Nanobody variants against the streptococcal Abi-alpha protein

Target, the Abi-alpha protein from Streptococcus: MITKLLKTPEDEYHDFKPKWHSDNSELVRDILNFVNTIHHEDCYIIFGVSDNGDIIGLEEDSNRKNTETLSDLLHKLYLSTNTQISVKVESISIENKEIDILTIFNTDLVPVYLTRDYKPKGAKGLSSGLIYSRTGAINTPRNESTSFEIINSLFKKHNKLDTSIQEQYKKY

Starting nanobody (VHH), numbered sequentially like the target: QVQLQESGGGLVQAGGSLRLSCAASGSTLSGGFMTWYRQAPGKQREWVATMISESIIFYASSVEGRFTLSRDNAKNTVYLQMNSLKPEDTAVYYCNLIRGGAEYWGQGTQVTVSS

Predicted structure:
Amino acid sequence: MITKLLKTPEDEYHDFKPKWHSDNSELVRDILNFVNTIHHEDCYIIFGVSDNGDIIGLEEDSNRKNTETLSDLLHKLYLSTNTQISVKVESISIENKEIDILTIFNTDLVPVYLTRDYKPKGAKGLSSGLIYSRTGAINTPRNESTSFEIINSLFKKHNKLDTSIQEQYKKY
Amino acid sequence: QVQLQESGGGLVQAGGSLRLSCAASGSTLSGGFMTWYRQAPGKQREWVATMISESIIFYASSVEGRFTLSRDNAKNTVYLQMNSLKPEDTAVYYCNLIRGGAEYWGQGTQVTVSS
């Protein structure tokens, strides 16, 4: 019996996917969409869950990655900032089905984008210079950058010109 | 050394409410995933609810709409609010933390729901 889950709808902070990407360029594009945030919270991709919130599990998924493998992939990218994209992958068991939770840690060093094309073997590839950012529940399409308004907001975040969410900055 | 301390269990009439607490020491909750399990006598341990973040919470179908998971980061504590309790909810409830690649368990708290 598949257990129905009470979930928060997909938004700019998280996404559900029934399985891991078979195309590493699509995985990288999703991560770039989630790292480039105008907010200051971590983001999540939750694997093994359908769009309707049903737990599918990952026992048949040959594309699963762990923190080490994914971090190694990301460290090989040529990126616009000196900050490495920080991630972790943690598995949990729900109703005897395993799901993977990919955490994409927030950074102020945005926008993060490729400075060289990324085309791993067998992948569609990603062009350098495109700025991806997830708005609401919608990722930026593969062949374009997000809007000028969002790009401007990312630079404001980088330069600490956005609304501060931390009062401690005023005390330091 | 991480320790989880559960509280709030007890005896309650059917239809009643309880709030379980799981307080952590030696680690912060905000960087981890908190899960409640329960185990009734003679049965396998059953998953109840998992908090990934304050906005990403999963519930078992048997408790959906009756139980609510929440977190107070200042007190480093997770709460399980249990409403409309049924005799079937009678179990030992365990909290679990996964953080930094490690898994931690509380000792459990007894919940008994009488008809």

All structures and binding outcomes described here were computed rather than measured.

1. I52Y, in CDR2, underperformed the starting design in silico by a wide margin. The binder's Ile52 had rested against the target's Ile101, and with tyrosine there the variant could not be placed reliably on the target. The phenol ring was probably too bulky for the site.

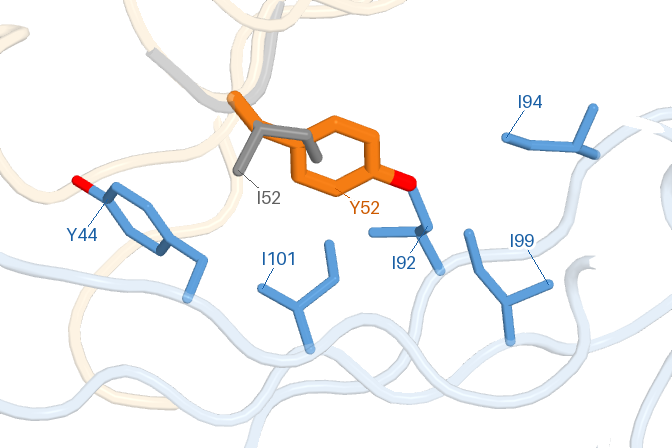
I52Y laid onto the earlier pose near target Tyr44, Ile92 and Ile101, with the old side chain gray, the new one orange and target residues blue. Throughout, dashed lines are the polar contacts of just the one model drawn; the text counts only contacts that most of the models share.

2. With I52L, predicted binding was weaker than at the start. Leucine kept the contact with target Ile101 and reached Ile46, which the binder's Ile56 stopped touching. Leucine and isoleucine are the same size, so the position seemed sensitive to where the side chain branches.

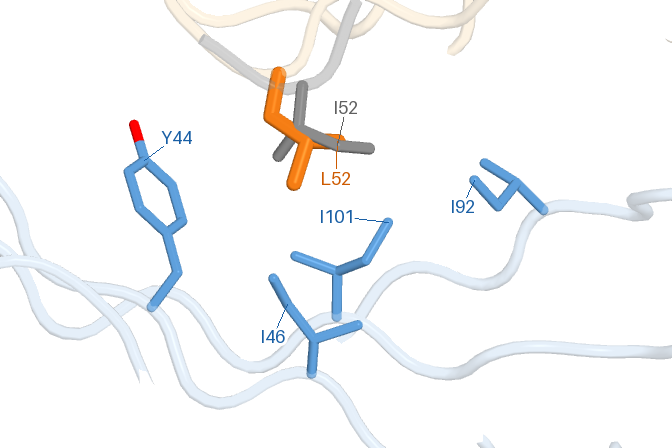
I52L beside target Tyr44, Ile46, Ile92 and Ile101.

3. F58V and Y59L, made together in CDR2, were inferior to the start by the score. The binder's Phe58 had sat against target Leu5, Phe16 and Ile94, and Tyr59 against Leu6. No dependable pose emerged for the variant. Smaller side chains may have left this hydrophobic patch underfilled, though neither change was tested alone.

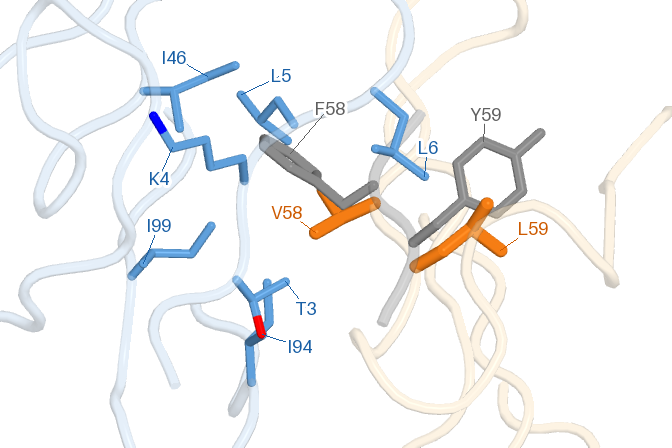
F58V and Y59L near target Leu5, Leu6, Ile46 and Ile94.

4. The CDR2 pair S55R and I57Y outperformed the starting design in silico and was carried forward. Ser55 had made a backbone hydrogen bond to target Thr8, whereas the long, positively charged arginine lay against Tyr13 and formed a salt bridge with Glu41. Ile57 had only grazed target Leu6; tyrosine settled against Thr8 and bonded to it, backbone to backbone. The binder's Tyr59 traded its packing on Leu6 for a similar bond, and its framework Tyr37 bonded to the backbone of target Ser93. Either change, or both, could have brought the gain.

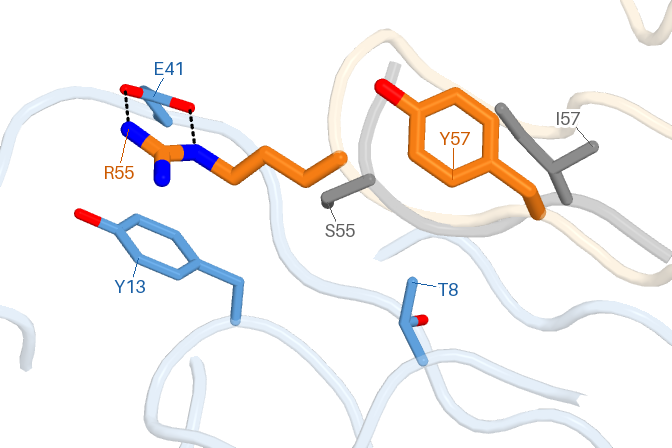
S55R and I57Y with target Thr8, Tyr13 and Glu41.

5. Combining R55N with I98L, in CDR3, gave weaker predicted binding than the best design so far. Asparagine made a backbone hydrogen bond to target Thr8 but gave up Tyr13 and the Glu41 salt bridge. Leu98 only brushed target Ile92, where Ile98 had been well seated, and the hydrogen bonds from the binder's Tyr37 and Tyr57 disappeared. Losses at both sites may have contributed.

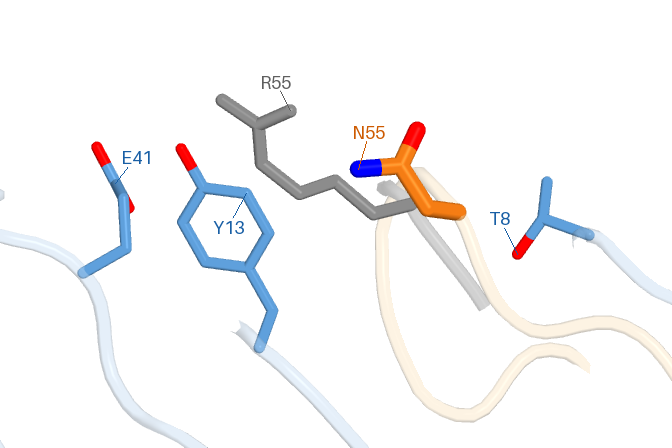
R55N near target Thr8, Tyr13 and Glu41.

6. A variant carrying I52Y and R55H was far inferior by the score, and its placement was uncertain. Ile52 had by now been nestled among target Tyr44, Ile46 and Ile101, while Arg55 had engaged Tyr13 and Glu41. Histidine is shorter than arginine and mostly uncharged, but I52Y alone had already been very damaging, so histidine's share could not be judged.

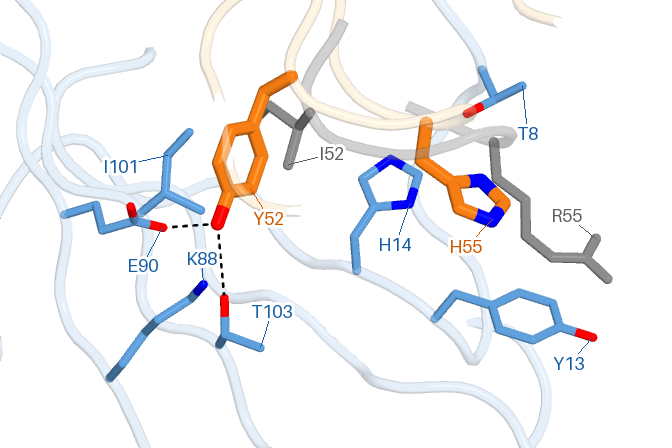
I52Y and R55H with target residues including Tyr13, His14 and Ile101.

7. F33I, in CDR1, strengthened predicted binding, and this variant became the best design so far. Isoleucine touched the same target strand residues as phenylalanine had: Glu90, Ile92 and Ile101. The binder's Tyr59 regained its packing on Leu6, while its Ile98 and Gly100 lost contacts with Ile92 and Glu90. These shifts do not explain the gain, though a compact aliphatic group may fit the strands more comfortably than a ring.

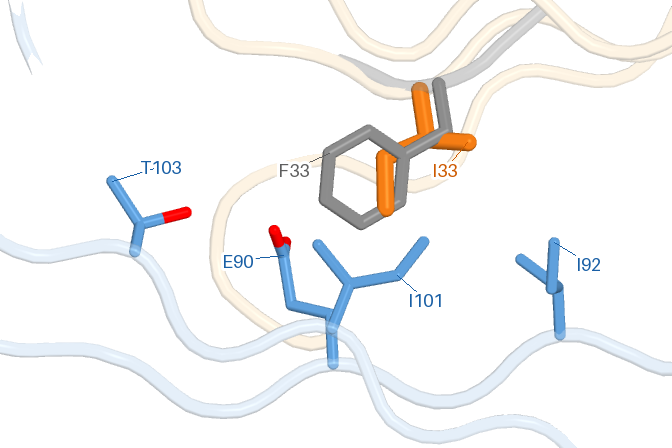
F33I against target Glu90, Ile92 and Ile101.

8. R55I underperformed the best design so far in silico. Isoleucine still leaned on target Tyr13 and made a backbone hydrogen bond to Thr8, but could reproduce neither arginine's hydrogen bond to Tyr13 nor its salt bridge with Glu41. The binder's Ile52 also lost touch with target Ile46. This single change suggested that arginine's charged tip mattered beyond its nonpolar stem.

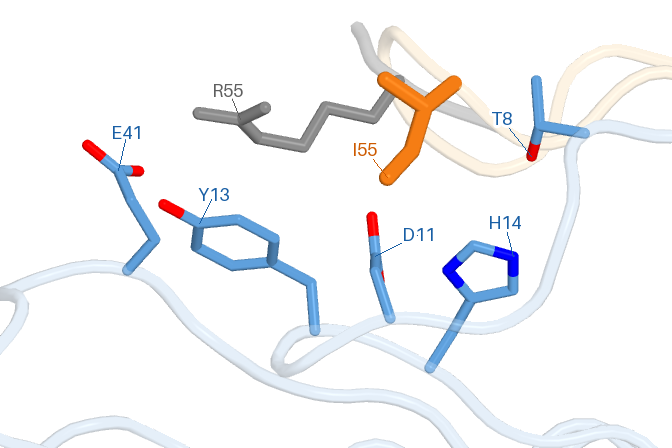
R55I near target Thr8, Tyr13 and Glu41.

9. Predicted binding fell with I33V. Valine, one carbon smaller, stayed on target Ile92 and Ile101 but no longer reached Glu90, although the binder's Gly100 recovered a backbone hydrogen bond to that residue. With both phenylalanine and valine behind isoleucine, the position appeared to favor an intermediate size.

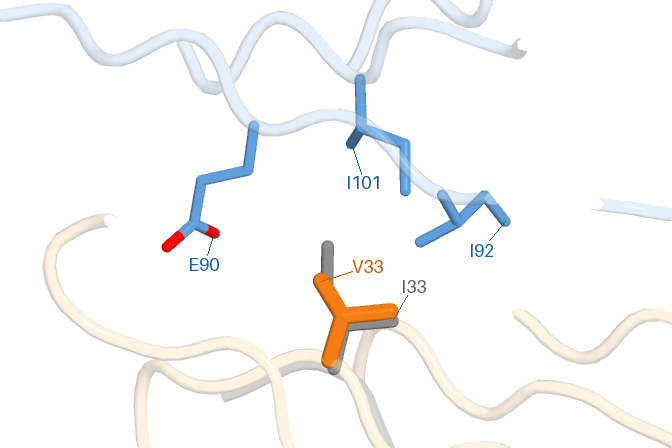
I33V beside target Glu90, Ile92 and Ile101.

10. By the score, R55Y was inferior to the best design so far. Tyrosine made only a glancing contact with target Thr8, in place of arginine's interactions with Tyr13 and Glu41. Elsewhere, the binder's Trp47 shifted from target Leu5 to Thr3, and its Ile52 and Phe58 lost Ile46 and Lys7, respectively. A large polar side chain was apparently no substitute for a flexible, positive one.

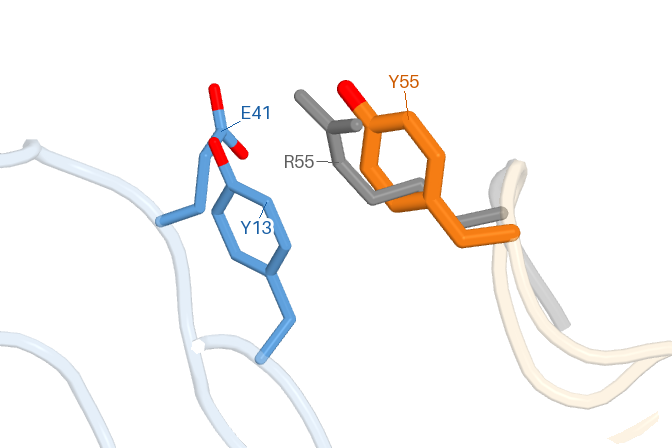
R55Y with target Tyr13 and Glu41.

11. G101N, in CDR3, left predicted binding essentially unchanged and was not kept. The binder's Gly101 had scarcely met target Glu90, and asparagine found no lasting partner. Nearby, the binder's Ile98 and Gly100 regained contacts with Ile92 and Glu90, while Tyr59 lost its packing on Leu6. The position probably lay too far out for this change to matter.

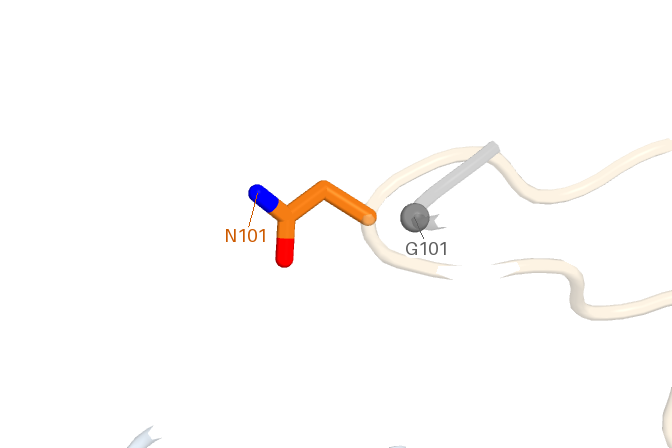
G101N, with no target residue close enough to be drawn.

12. Together, I56Q in CDR2 and G101R in CDR3 made predicted binding much weaker. Ile56 had lain against the rings of target His14 and Tyr44, whereas the binder's Gly101 was peripheral. The variant had no trustworthy pose. A polar amide against those rings seems the likelier cause, but an effect of the bulky, charged arginine cannot be excluded.

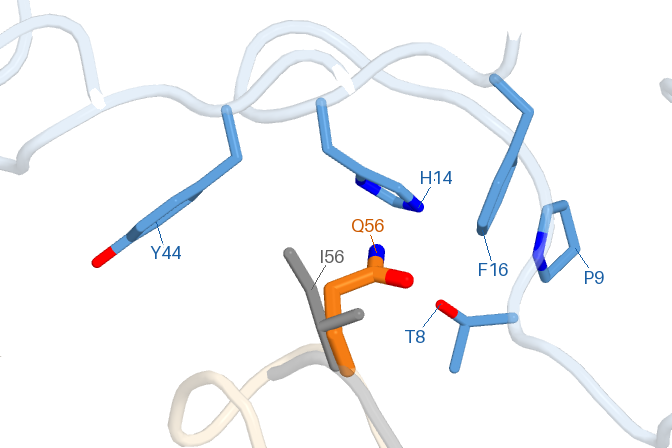
I56Q laid onto the earlier pose near target His14, Phe16 and Tyr44.

13. I52S heavily underperformed the best design so far in silico. Isoleucine had filled the space between target Tyr44, Ile46 and Ile101, and with serine no convincing arrangement of the complex was found. A small hydroxyl-bearing side chain would presumably leave that hydrophobic site partly empty.

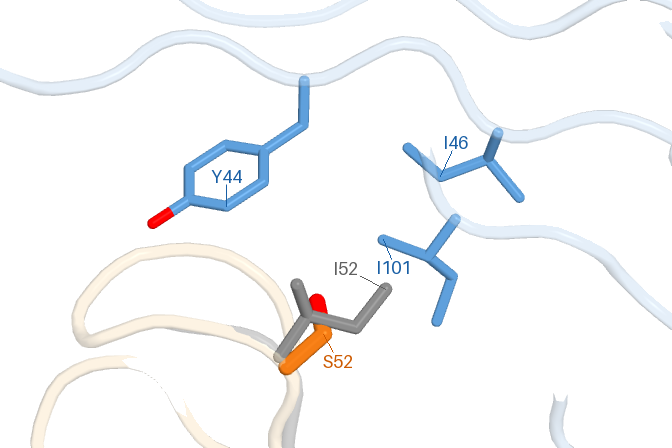
I52S laid onto the earlier pose beside target Tyr44, Ile46 and Ile101.

14. The I52M variant was inferior by the score. Methionine preserved isoleucine's contacts with target Tyr44, Ile46 and Ile101, although the neighboring binder residue Ser53 came away from Tyr44. Like leucine, it did less harm than tyrosine or serine. The site seemed to need a medium-sized hydrophobic residue, ideally with isoleucine's rigid, beta-branched shape.

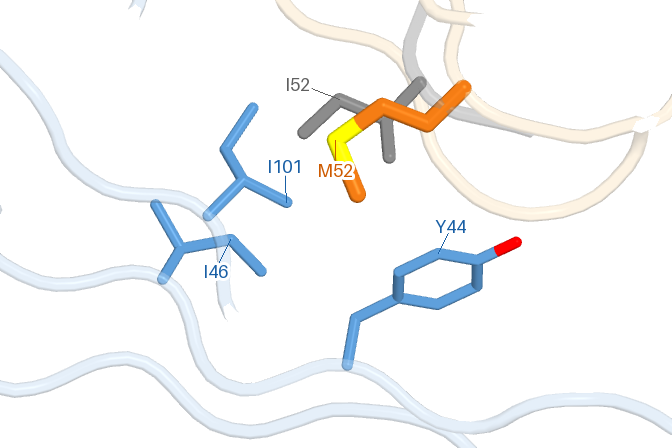
I52M among target Tyr44, Ile46 and Ile101.

15. For R55D with Y57I, predicted binding was weaker than for the best design so far. Aspartate made a backbone hydrogen bond to target Thr8 but lost Tyr13 and Glu41, whose negative charge it would tend to repel. Position 57 touched the target's N-terminal loop only lightly, both before and after, while the binder's Tyr59 lost its backbone bond to Leu6. The result fitted the other replacements of Arg55, though the changes were not separated.

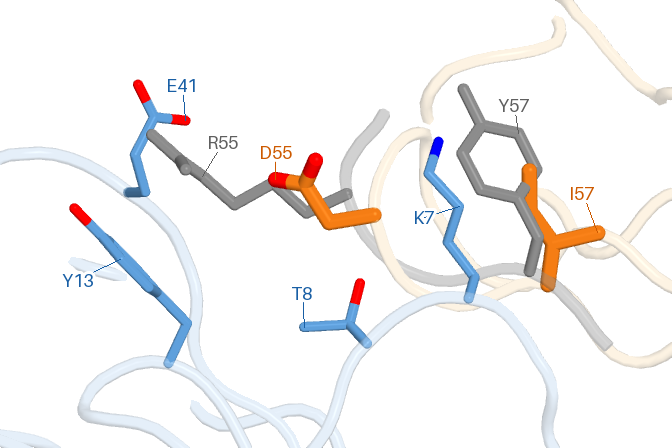
R55D and Y57I near target Lys7, Thr8, Tyr13 and Glu41.

16. F58M, in CDR2, outperformed the best design so far by a wide margin in silico and was kept. Phenylalanine had contacted target Leu5, Lys7, Phe16 and Ile46. Methionine retained Leu5 and Phe16 and exchanged the others for Ile94, while the binder's Tyr57 gained a backbone hydrogen bond to Thr8. A flexible chain may mold to this hydrophobic patch better than a rigid ring, while keeping the reach that valine lacked.

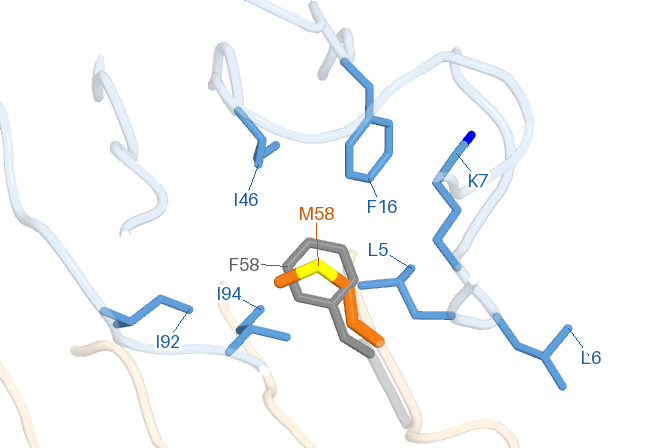
F58M among target Leu5, Lys7, Phe16, Ile46 and Ile94.

The best design overall carried F33I, S55R, I57Y and F58M. Its predicted binding was far stronger than that of the start, and its interface was modelled with confidence.

Its sequence: QVQLQESGGGLVQAGGSLRLSCAASGSTLSGGIMTWYRQAPGKQREWVATMISERIYMYASSVEGRFTLSRDNAKNTVYLQMNSLKPEDTAVYYCNLIRGGAEYWGQGTQVTVSS

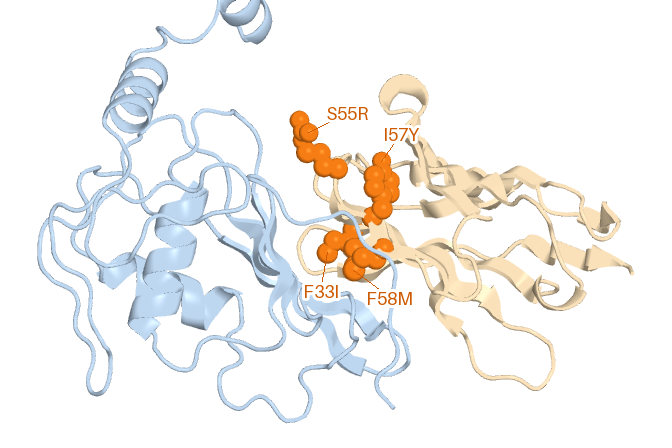
The whole final complex, with the target pale blue, the binder pale orange and the side chains that differ from the start as orange spheres.

Against this target, the predictions favored a binder that covers the hydrophobic strand surface with well-fitted, medium-sized side chains, mostly from CDR2. They preferred isoleucine at binder position 52, against target Tyr44, Ile46 and Ile101; isoleucine at 33, against Glu90 and Ile101; and methionine at 58, against Leu5, Phe16 and Ile94. At the edge of that surface, they favored arginine at 55, able to reach target Tyr13 and Glu41.

The binder's Tyr57 and Tyr59 held the target's N-terminal loop through backbone hydrogen bonds. These, along with the nonpolar Ile56 and Ile98, look worth keeping, though they were only changed in pairs. The binder's Gly31, Tyr37, Trp47, Thr50, Ser53 and Glu64 also met the target but were never varied.

The predictions argued most strongly against a bulky aromatic or small polar residue at binder position 52. They also disfavored phenylalanine at 33 and 58, shortening 33 to valine, and giving up the positive charge at 55.